# Nanobody substitutions against a CopG family ribbon-helix-helix protein

Target, from unclassified Candidatus Bathyarchaeota (possibly one domain of the protein): MQKTAERLVVPVRFSRSEIEKIDKTVERLGLKSRSELIREATEKYIQEAGSLKVIEIRDNVSLQEAKAEILAYLRHHKEAETFDIANDLRLDLDLTVRALKELWEEGKVS

Starting nanobody: QVKLEESGGGSVQTGGSLRLTCAASGRTFSKLEMGWFRQAPGKEREFVSGISLDGGRTGYADSVKGRFTISRDNAKNTVDLQMNSLKPEDTAIYYCAALVFKLGSGRSGIRFYWGQGTQVTVSS

Predicted starting complex, target first:
Amino acid sequence: MQKTAERLVVPVRFSRSEIEKIDKTVERLGLKSRSELIREATEKYIQEAGSLKVIEIRDNVSLQEAKAEILAYLRHHKEAETFDIANDLRLDLDLTVRALKELWEEGKVS
Amino acid sequence: QVKLEESGGGSVQTGGSLRLTCAASGRTFSKLEMGWFRQAPGKEREFVSGISLDGGRTGYADSVKGRFTISRDNAKNTVDLQMNSLKPEDTAIYYCAALVFKLGSGRSGIRFYWGQGTQVTVSS
């Protein structure tokens, strides 16, 4: 069975300044068209939206602050993945994993 | 009990690539969050990459973003780390890790399981 190769038209409006930025980017990247840029940008955004950045990751949360928040979180959430903890607390994943590992080593989670 | 066994380590030159594989046994693999950590001599073990139960979410330390790719195969009970554009700073022992949330206990609990590690050495 052959997959469809059909492409559909989706009309979109851009402001003049947006079009200027698009055209400059098409030239800078050596792309063939506005449509190529738009398709590639859309595909990239969709690929990255698996954990959609609907939330803002907080800056300047210390490891000790993260540990305290995670302990409080775990008292109320018995079935959470590390990714859920990071998302719900708006923490960077690396910081979340480091905090969880330290809590485990200290015996505060088991 | 979870047993983790790493493979694929070795020596490469700067700019080279390696693929690490971790084979897991002993528990239902689809219930394990999996990840990779590394430890250079004289440094603390640091997070490299993690992958959710179904593989739909992945995360990376800033130092490896864009160069390393984590993936899992729940049918083979493996997790892989594809390491591209390697640098001398990537030299370390790489550890596979599994994170288990205890279900049904009535309280939150997590447990880390570690492999024995595999050496990666990147020369200039």

The site spanned the target's helical residues from Leu74 to Trp104, the intervening loop from His77 to Glu81, and the tail ending in Val109 and Ser110. The nanobody met it with all three CDRs and with framework residues Phe37, Phe47 and Trp114. Numbering is sequential along each chain, not an antibody scheme.

All structures, and every verdict on binding, came from computation rather than measurement. Each trial was compared with the working design, the best so far.

## Trial 1

Serine went in place of Phe101 and glutamine in place of Phe112, both in CDR3. Phe101 had rested on the target's Ala80 and Glu81, and Phe112 on its Leu100, Lys101 and Trp104. Predicted affinity fell. No reliable binding arrangement emerged, plausibly because polar side chains could not replace the two rings' nonpolar surface.

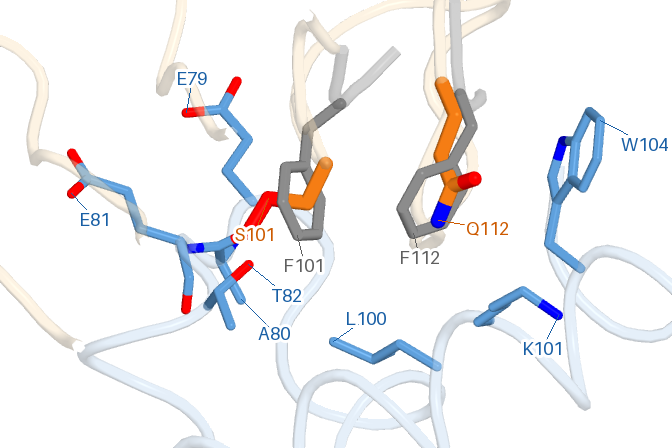
Ser101 and Gln112 near target Ala80, Glu81, Leu100 and Trp104, with old side chains gray, new ones orange and target residues blue. Dashes in these pictures mark polar contacts in a single prediction; only those that persist from model to model count as bonds in the text.

## Trial 2

CDR3 received tyrosine in place of Lys102, which had no lasting target contact, and leucine in place of Gly109, which grazed the target's Ser110. Predicted affinity rose, and both entered the working design. Tyr102 remained uninvolved, and Leu109 only brushed target Val109. However, the binder's Phe101 gained target Leu100, and its Leu103 gained target Leu74 and His77, suggesting that the loop had settled more closely.

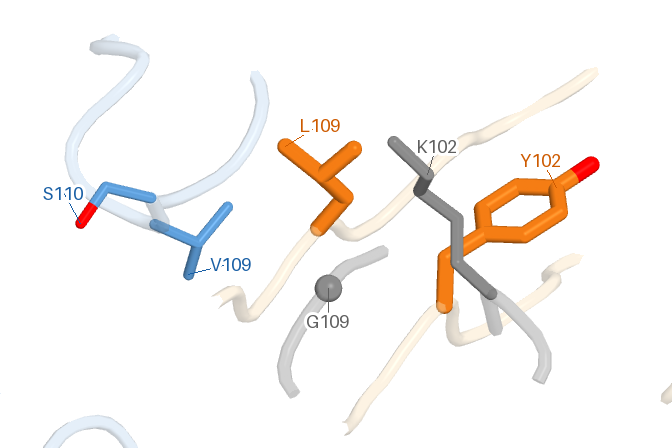
Leu109 and Tyr102, shown with target Val109 and Ser110.

## Trial 3

Valine was tried in place of CDR2's Arg57, which formed salt bridges with the target's Glu81 and Asp84 and lay against its Phe83. Predicted affinity fell sharply. The complex could not be placed with confidence; valine probably lacked both the reach and the charge to serve that patch.

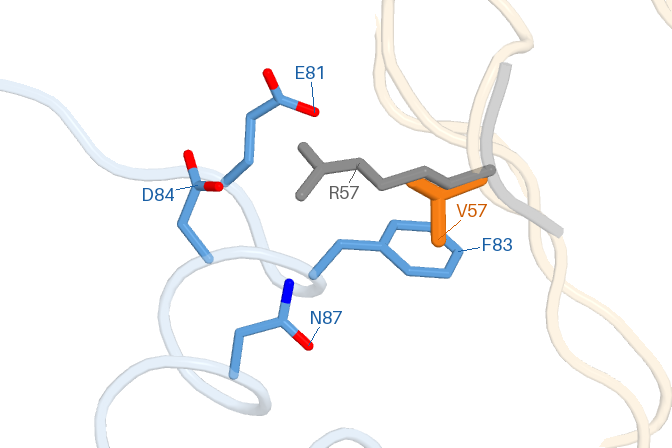
The Val57 variant laid onto the earlier pose, near target Glu81, Phe83 and Asp84.

## Trial 4

This trial put tyrosine in place of Arg107 and arginine in place of Ser108, in CDR3. Arg107 had skimmed the target's Ser110, while Ser108 hydrogen-bonded to the backbone of target Leu74. A large fall in predicted affinity followed. The binding geometry became uncertain. Arginine may have been too long to preserve serine's bond, though either substitution could have been responsible.

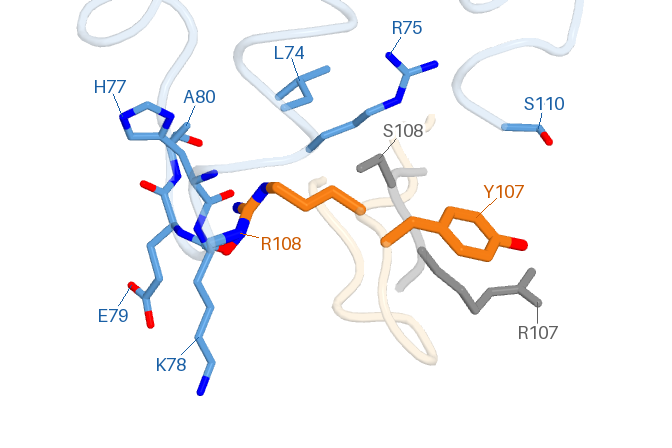
Arg108 and Tyr107 with target Leu74, Arg75 and Ser110.

## Trial 5

Arginine went in place of CDR2's Ser52, which sat against the target's Phe83, and tyrosine in place of CDR3's Gly106, which had no consistent contact. Predicted affinity fell steeply. No dependable pose was found. Crowding at Phe83 or lost loop flexibility could each explain this.

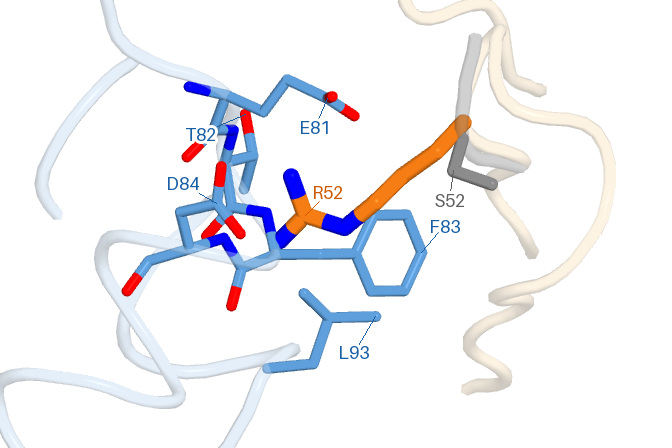
The Arg52 variant laid onto the earlier pose, near target Glu81, Phe83 and Asp84.

## Trial 6

The single substitution was valine in place of Phe112, the ring lying across the target's Leu100, Lys101 and Trp104. Predicted affinity fell a long way. The nanobody had no well-defined position. Since valine is also nonpolar, this patch seemed to require a broad side chain as well as a hydrophobic one.

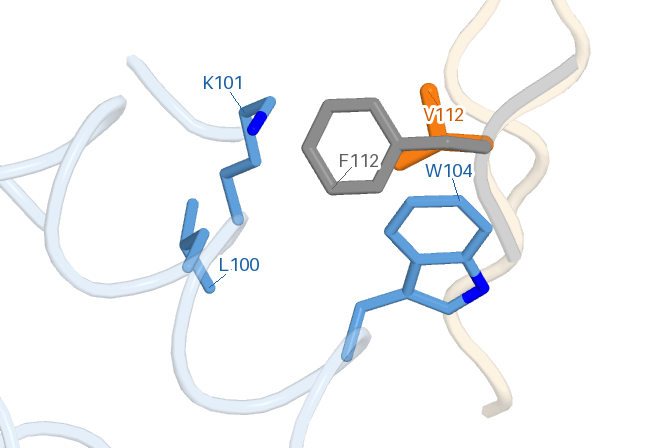
The Val112 variant laid onto the earlier pose, facing target Leu100, Lys101 and Trp104.

## Trial 7

Serine in place of Phe101 was paired with valine in place of Ser108. Phe101 now touched the target's Leu74, Ala80, Glu81, Ile85 and Leu100, and Ser108 bonded to that leucine 74's backbone. The pair made predicted affinity fall.

Ser101 made only a backbone hydrogen bond with target Ala80. Val108 met target Leu71, Leu74 and Arg75 and formed a backbone bond with Ser110, while the binder's Leu103 lost target Glu79 and Ala80. The new contacts apparently did not repay the lost packing.

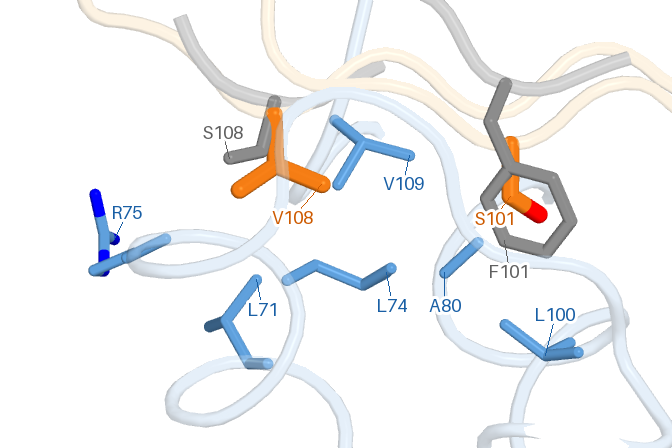
Ser101 and Val108 near target Leu71, Leu74, Arg75 and Ala80, with the old binder laid onto the new pose.

## Trial 8

CDR2 took arginine in place of Gly59, which lightly touched the target's Phe83 and Leu93. The fall in predicted affinity was large. No convincing complex formed, perhaps because a long side chain had no room beside those residues.

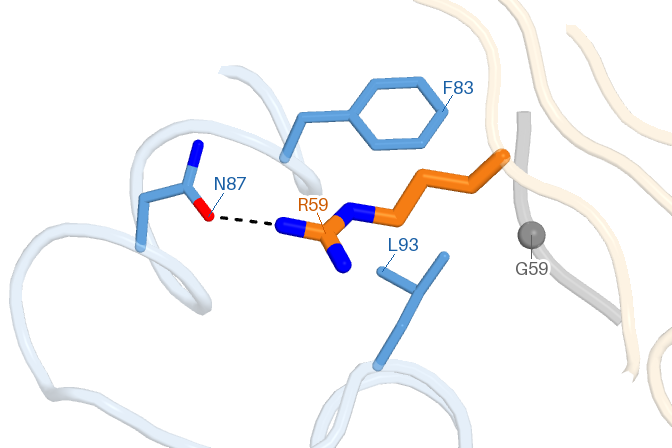
Arg59 with target Phe83, Asn87 and Leu93.

## Trial 9

Arginine went in place of CDR2's Leu53, which leaned on the target's Glu81, and tryptophan in place of Phe112, over target Leu100, Lys101 and Trp104. Predicted affinity rose, and the working design took both.

Arg53 formed salt bridges with target Glu79 and Glu81, plus a backbone hydrogen bond to Glu81. Trp112 kept all of phenylalanine's partners. The binder's Phe101 gained target Thr82, while its Trp114 lost target Trp104. A positive charge should suit the acidic loop and a broad ring the helix face, but their contributions were not separated.

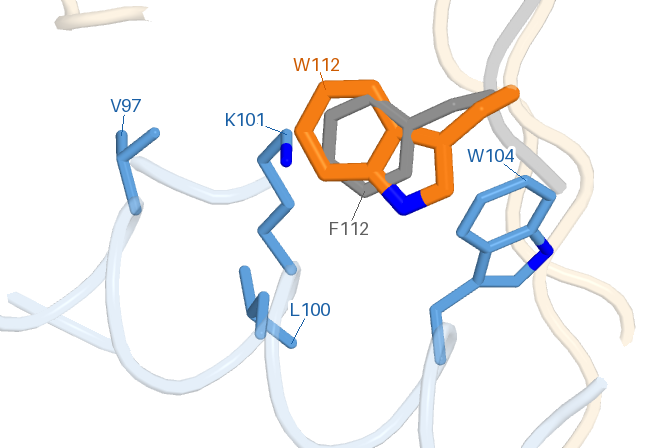
Trp112 beside target Val97, Leu100, Lys101 and Trp104, with the old binder laid onto the new pose.

## Trial 10

Arginine was placed at CDR3's Val100, which had no persistent contact with the target. Predicted affinity rose, so Arg100 joined the working design. It made no steady contact either, leaving the gain unexplained by the interface.

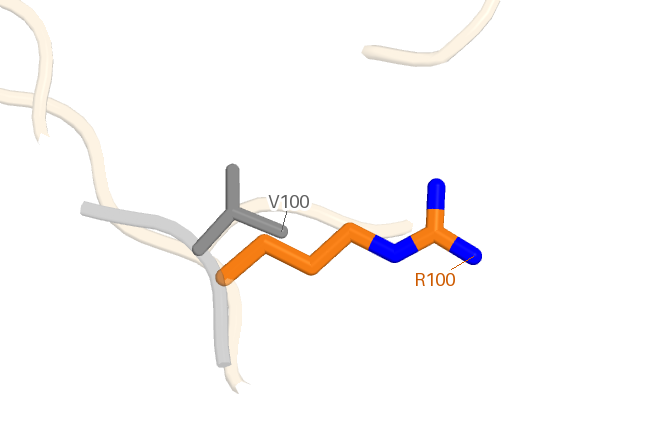
Arg100, with no target residue close enough to draw.

## Trial 11

CDR3 received tyrosine in place of Leu103 and isoleucine in place of Leu109. Leu103 had nestled against the target's Leu74 and its loop from His77 to Ala80; Leu109 had brushed target Val109 and Ser110. Predicted affinity fell heavily.

Tyr103 touched only target Arg75 and Lys78, with a backbone bond to the latter, and Ile109 lay on target Ser110. The binder's Arg100 gained a salt bridge to target Glu79, but its Ile110 lost backbone bonds to target Trp104 and Val109. CDR3 had probably shifted out of its close fit.

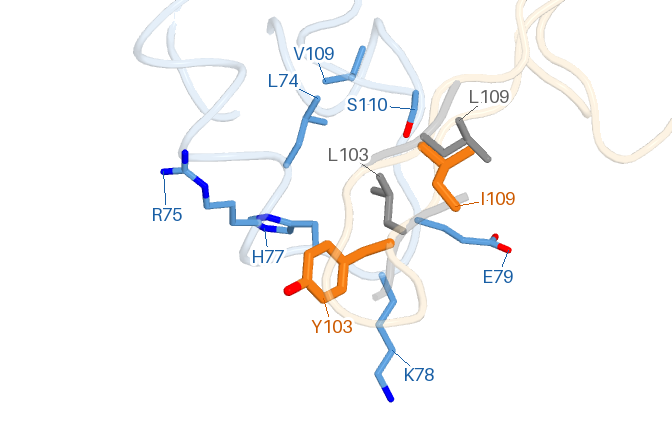
Tyr103 and Ile109 with target Arg75, Lys78, Val109 and Ser110.

## Trial 12

Lysine went in place of CDR1's Glu33, and glutamine in place of CDR2's Thr58. Glu33 had hydrogen-bonded to the side chain and backbone of target Thr82, while lying near the like-charged Glu81. Thr58 had grazed target Ser51 and Phe83. Predicted affinity fell far below the working design's. The pose became unreliable. Lysine cannot accept glutamate's hydrogen bonds, which may have outweighed any relief of repulsion, although Gln58 could have contributed.

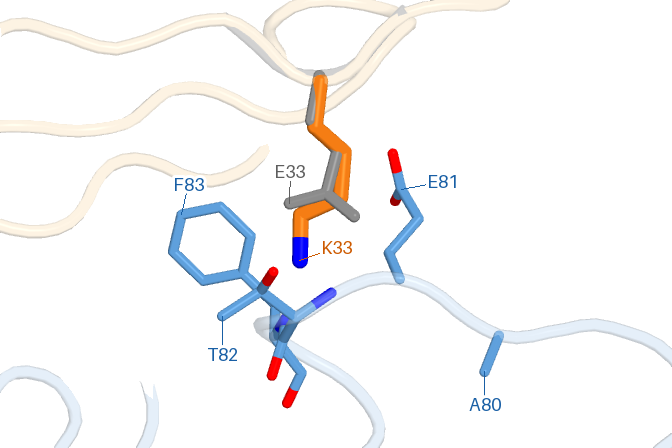
The Lys33 variant laid onto the earlier pose, near target Glu81, Thr82 and Phe83.

## Trial 13

Glutamate in place of Leu103 came with phenylalanine in place of Trp112. The leucine had engaged the target's Leu74 and adjoining loop, and the tryptophan its Leu100, Lys101 and Trp104. Predicted affinity fell sharply.

Phe112 retained those partners, but Glu103 touched only target Lys78. The binder's Ser108 and Ile110 lost hydrogen bonds to target Leu74 and Trp104, respectively. A charged group probably suited leucine's partly nonpolar niche poorly, though the smaller ring may also have mattered.

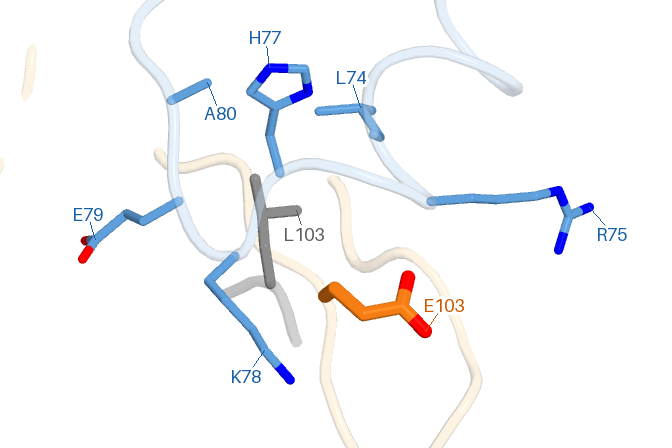
Glu103 with target Leu74 and the loop from His77 to Ala80.

## Trial 14

Arginine in place of Ser52, against the target's Phe83, was now tested alone. There was a steep fall in predicted affinity. Again no trustworthy pose emerged. This substitution was thus sufficient to disrupt the modelled complex, most likely through crowding.

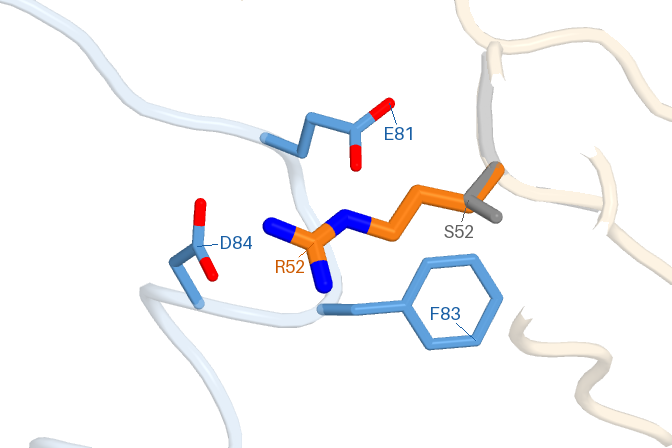
The Arg52 variant laid onto the earlier pose, beside target Glu81, Phe83 and Asp84.

## Trial 15

Glutamate went in place of CDR2's Gly50, which just reached the target's Phe83, and tryptophan in place of Leu103, against target Leu74 and the adjoining loop. Predicted affinity fell greatly.

Glu50 hydrogen-bonded to target Thr82 and touched Phe83, but Trp103 kept only target Lys78. The binder's Phe101 lost target Thr82, and its Ile110 lost the bond to target Trp104. Like tyrosine and glutamate, tryptophan seemed unable to reproduce leucine's fit, although each had come with a second substitution.

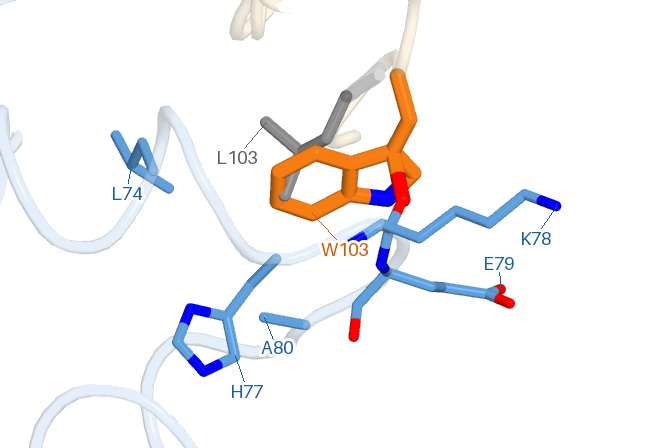
Trp103 with target Leu74, His77, Lys78, Glu79 and Ala80.

## Trial 16

Leucine was tried in place of Gly59, at the edge of the target's Phe83 and Leu93. Predicted affinity fell by a wide margin. The nanobody could not be confidently positioned. With both arginine and leucine disruptive here, limited space or a need for glycine's backbone freedom seemed likelier than charge.

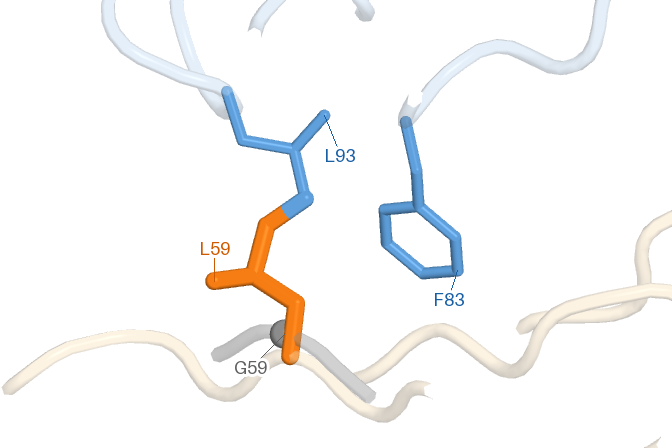
Leu59 beside target Phe83 and Leu93.

## The final design and what the target wants

The best design came from trial 10: QVKLEESGGGSVQTGGSLRLTCAASGRTFSKLEMGWFRQAPGKEREFVSGISRDGGRTGYADSVKGRFTISRDNAKNTVDLQMNSLKPEDTAIYYCAALRFYLGSGRSLIRWYWGQGTQVTVSS

It carried Arg53, Arg100, Tyr102, Leu109 and Trp112. Its predicted affinity was far above the start's, and its modelled interface was confident.

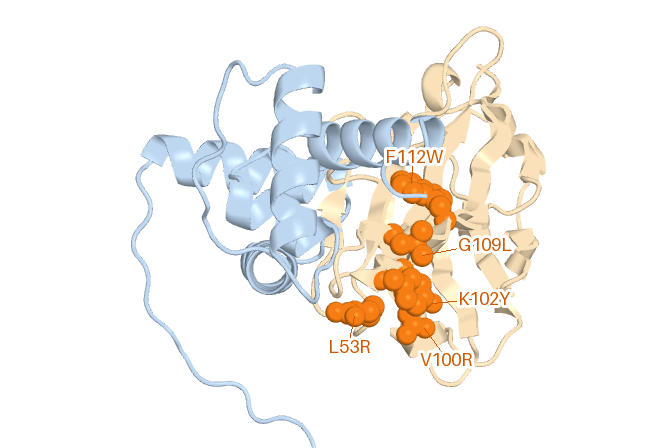
The final complex, with the target pale blue, the binder pale orange and side chains differing from the start as orange spheres.

The predictions favored broad nonpolar packing from CDR3: a large aromatic at 112 over target Leu100, Lys101 and Trp104, phenylalanine at 101 among target Leu74, Ala80 and Ile85, and leucine at 103 against the target loop. The binder's Ser108 and Ile110 added hydrogen bonds involving backbone. Its framework Phe37 and Phe47, never varied, covered target Val97.

Near the target's acidic Glu79 and Glu81, the favored design held arginine at 53, along with Glu33 bonded to target Thr82. Arginine was also preferred to valine at 57, where it finally lay on target Ser51 and Phe83 without its earlier salt bridges.

The predictions argued against bulk at binder positions 52 and 59 beside target Phe83, against shrinking the rings at 101 and 112, and, less conclusively, against aromatic or acidic replacements for Leu103.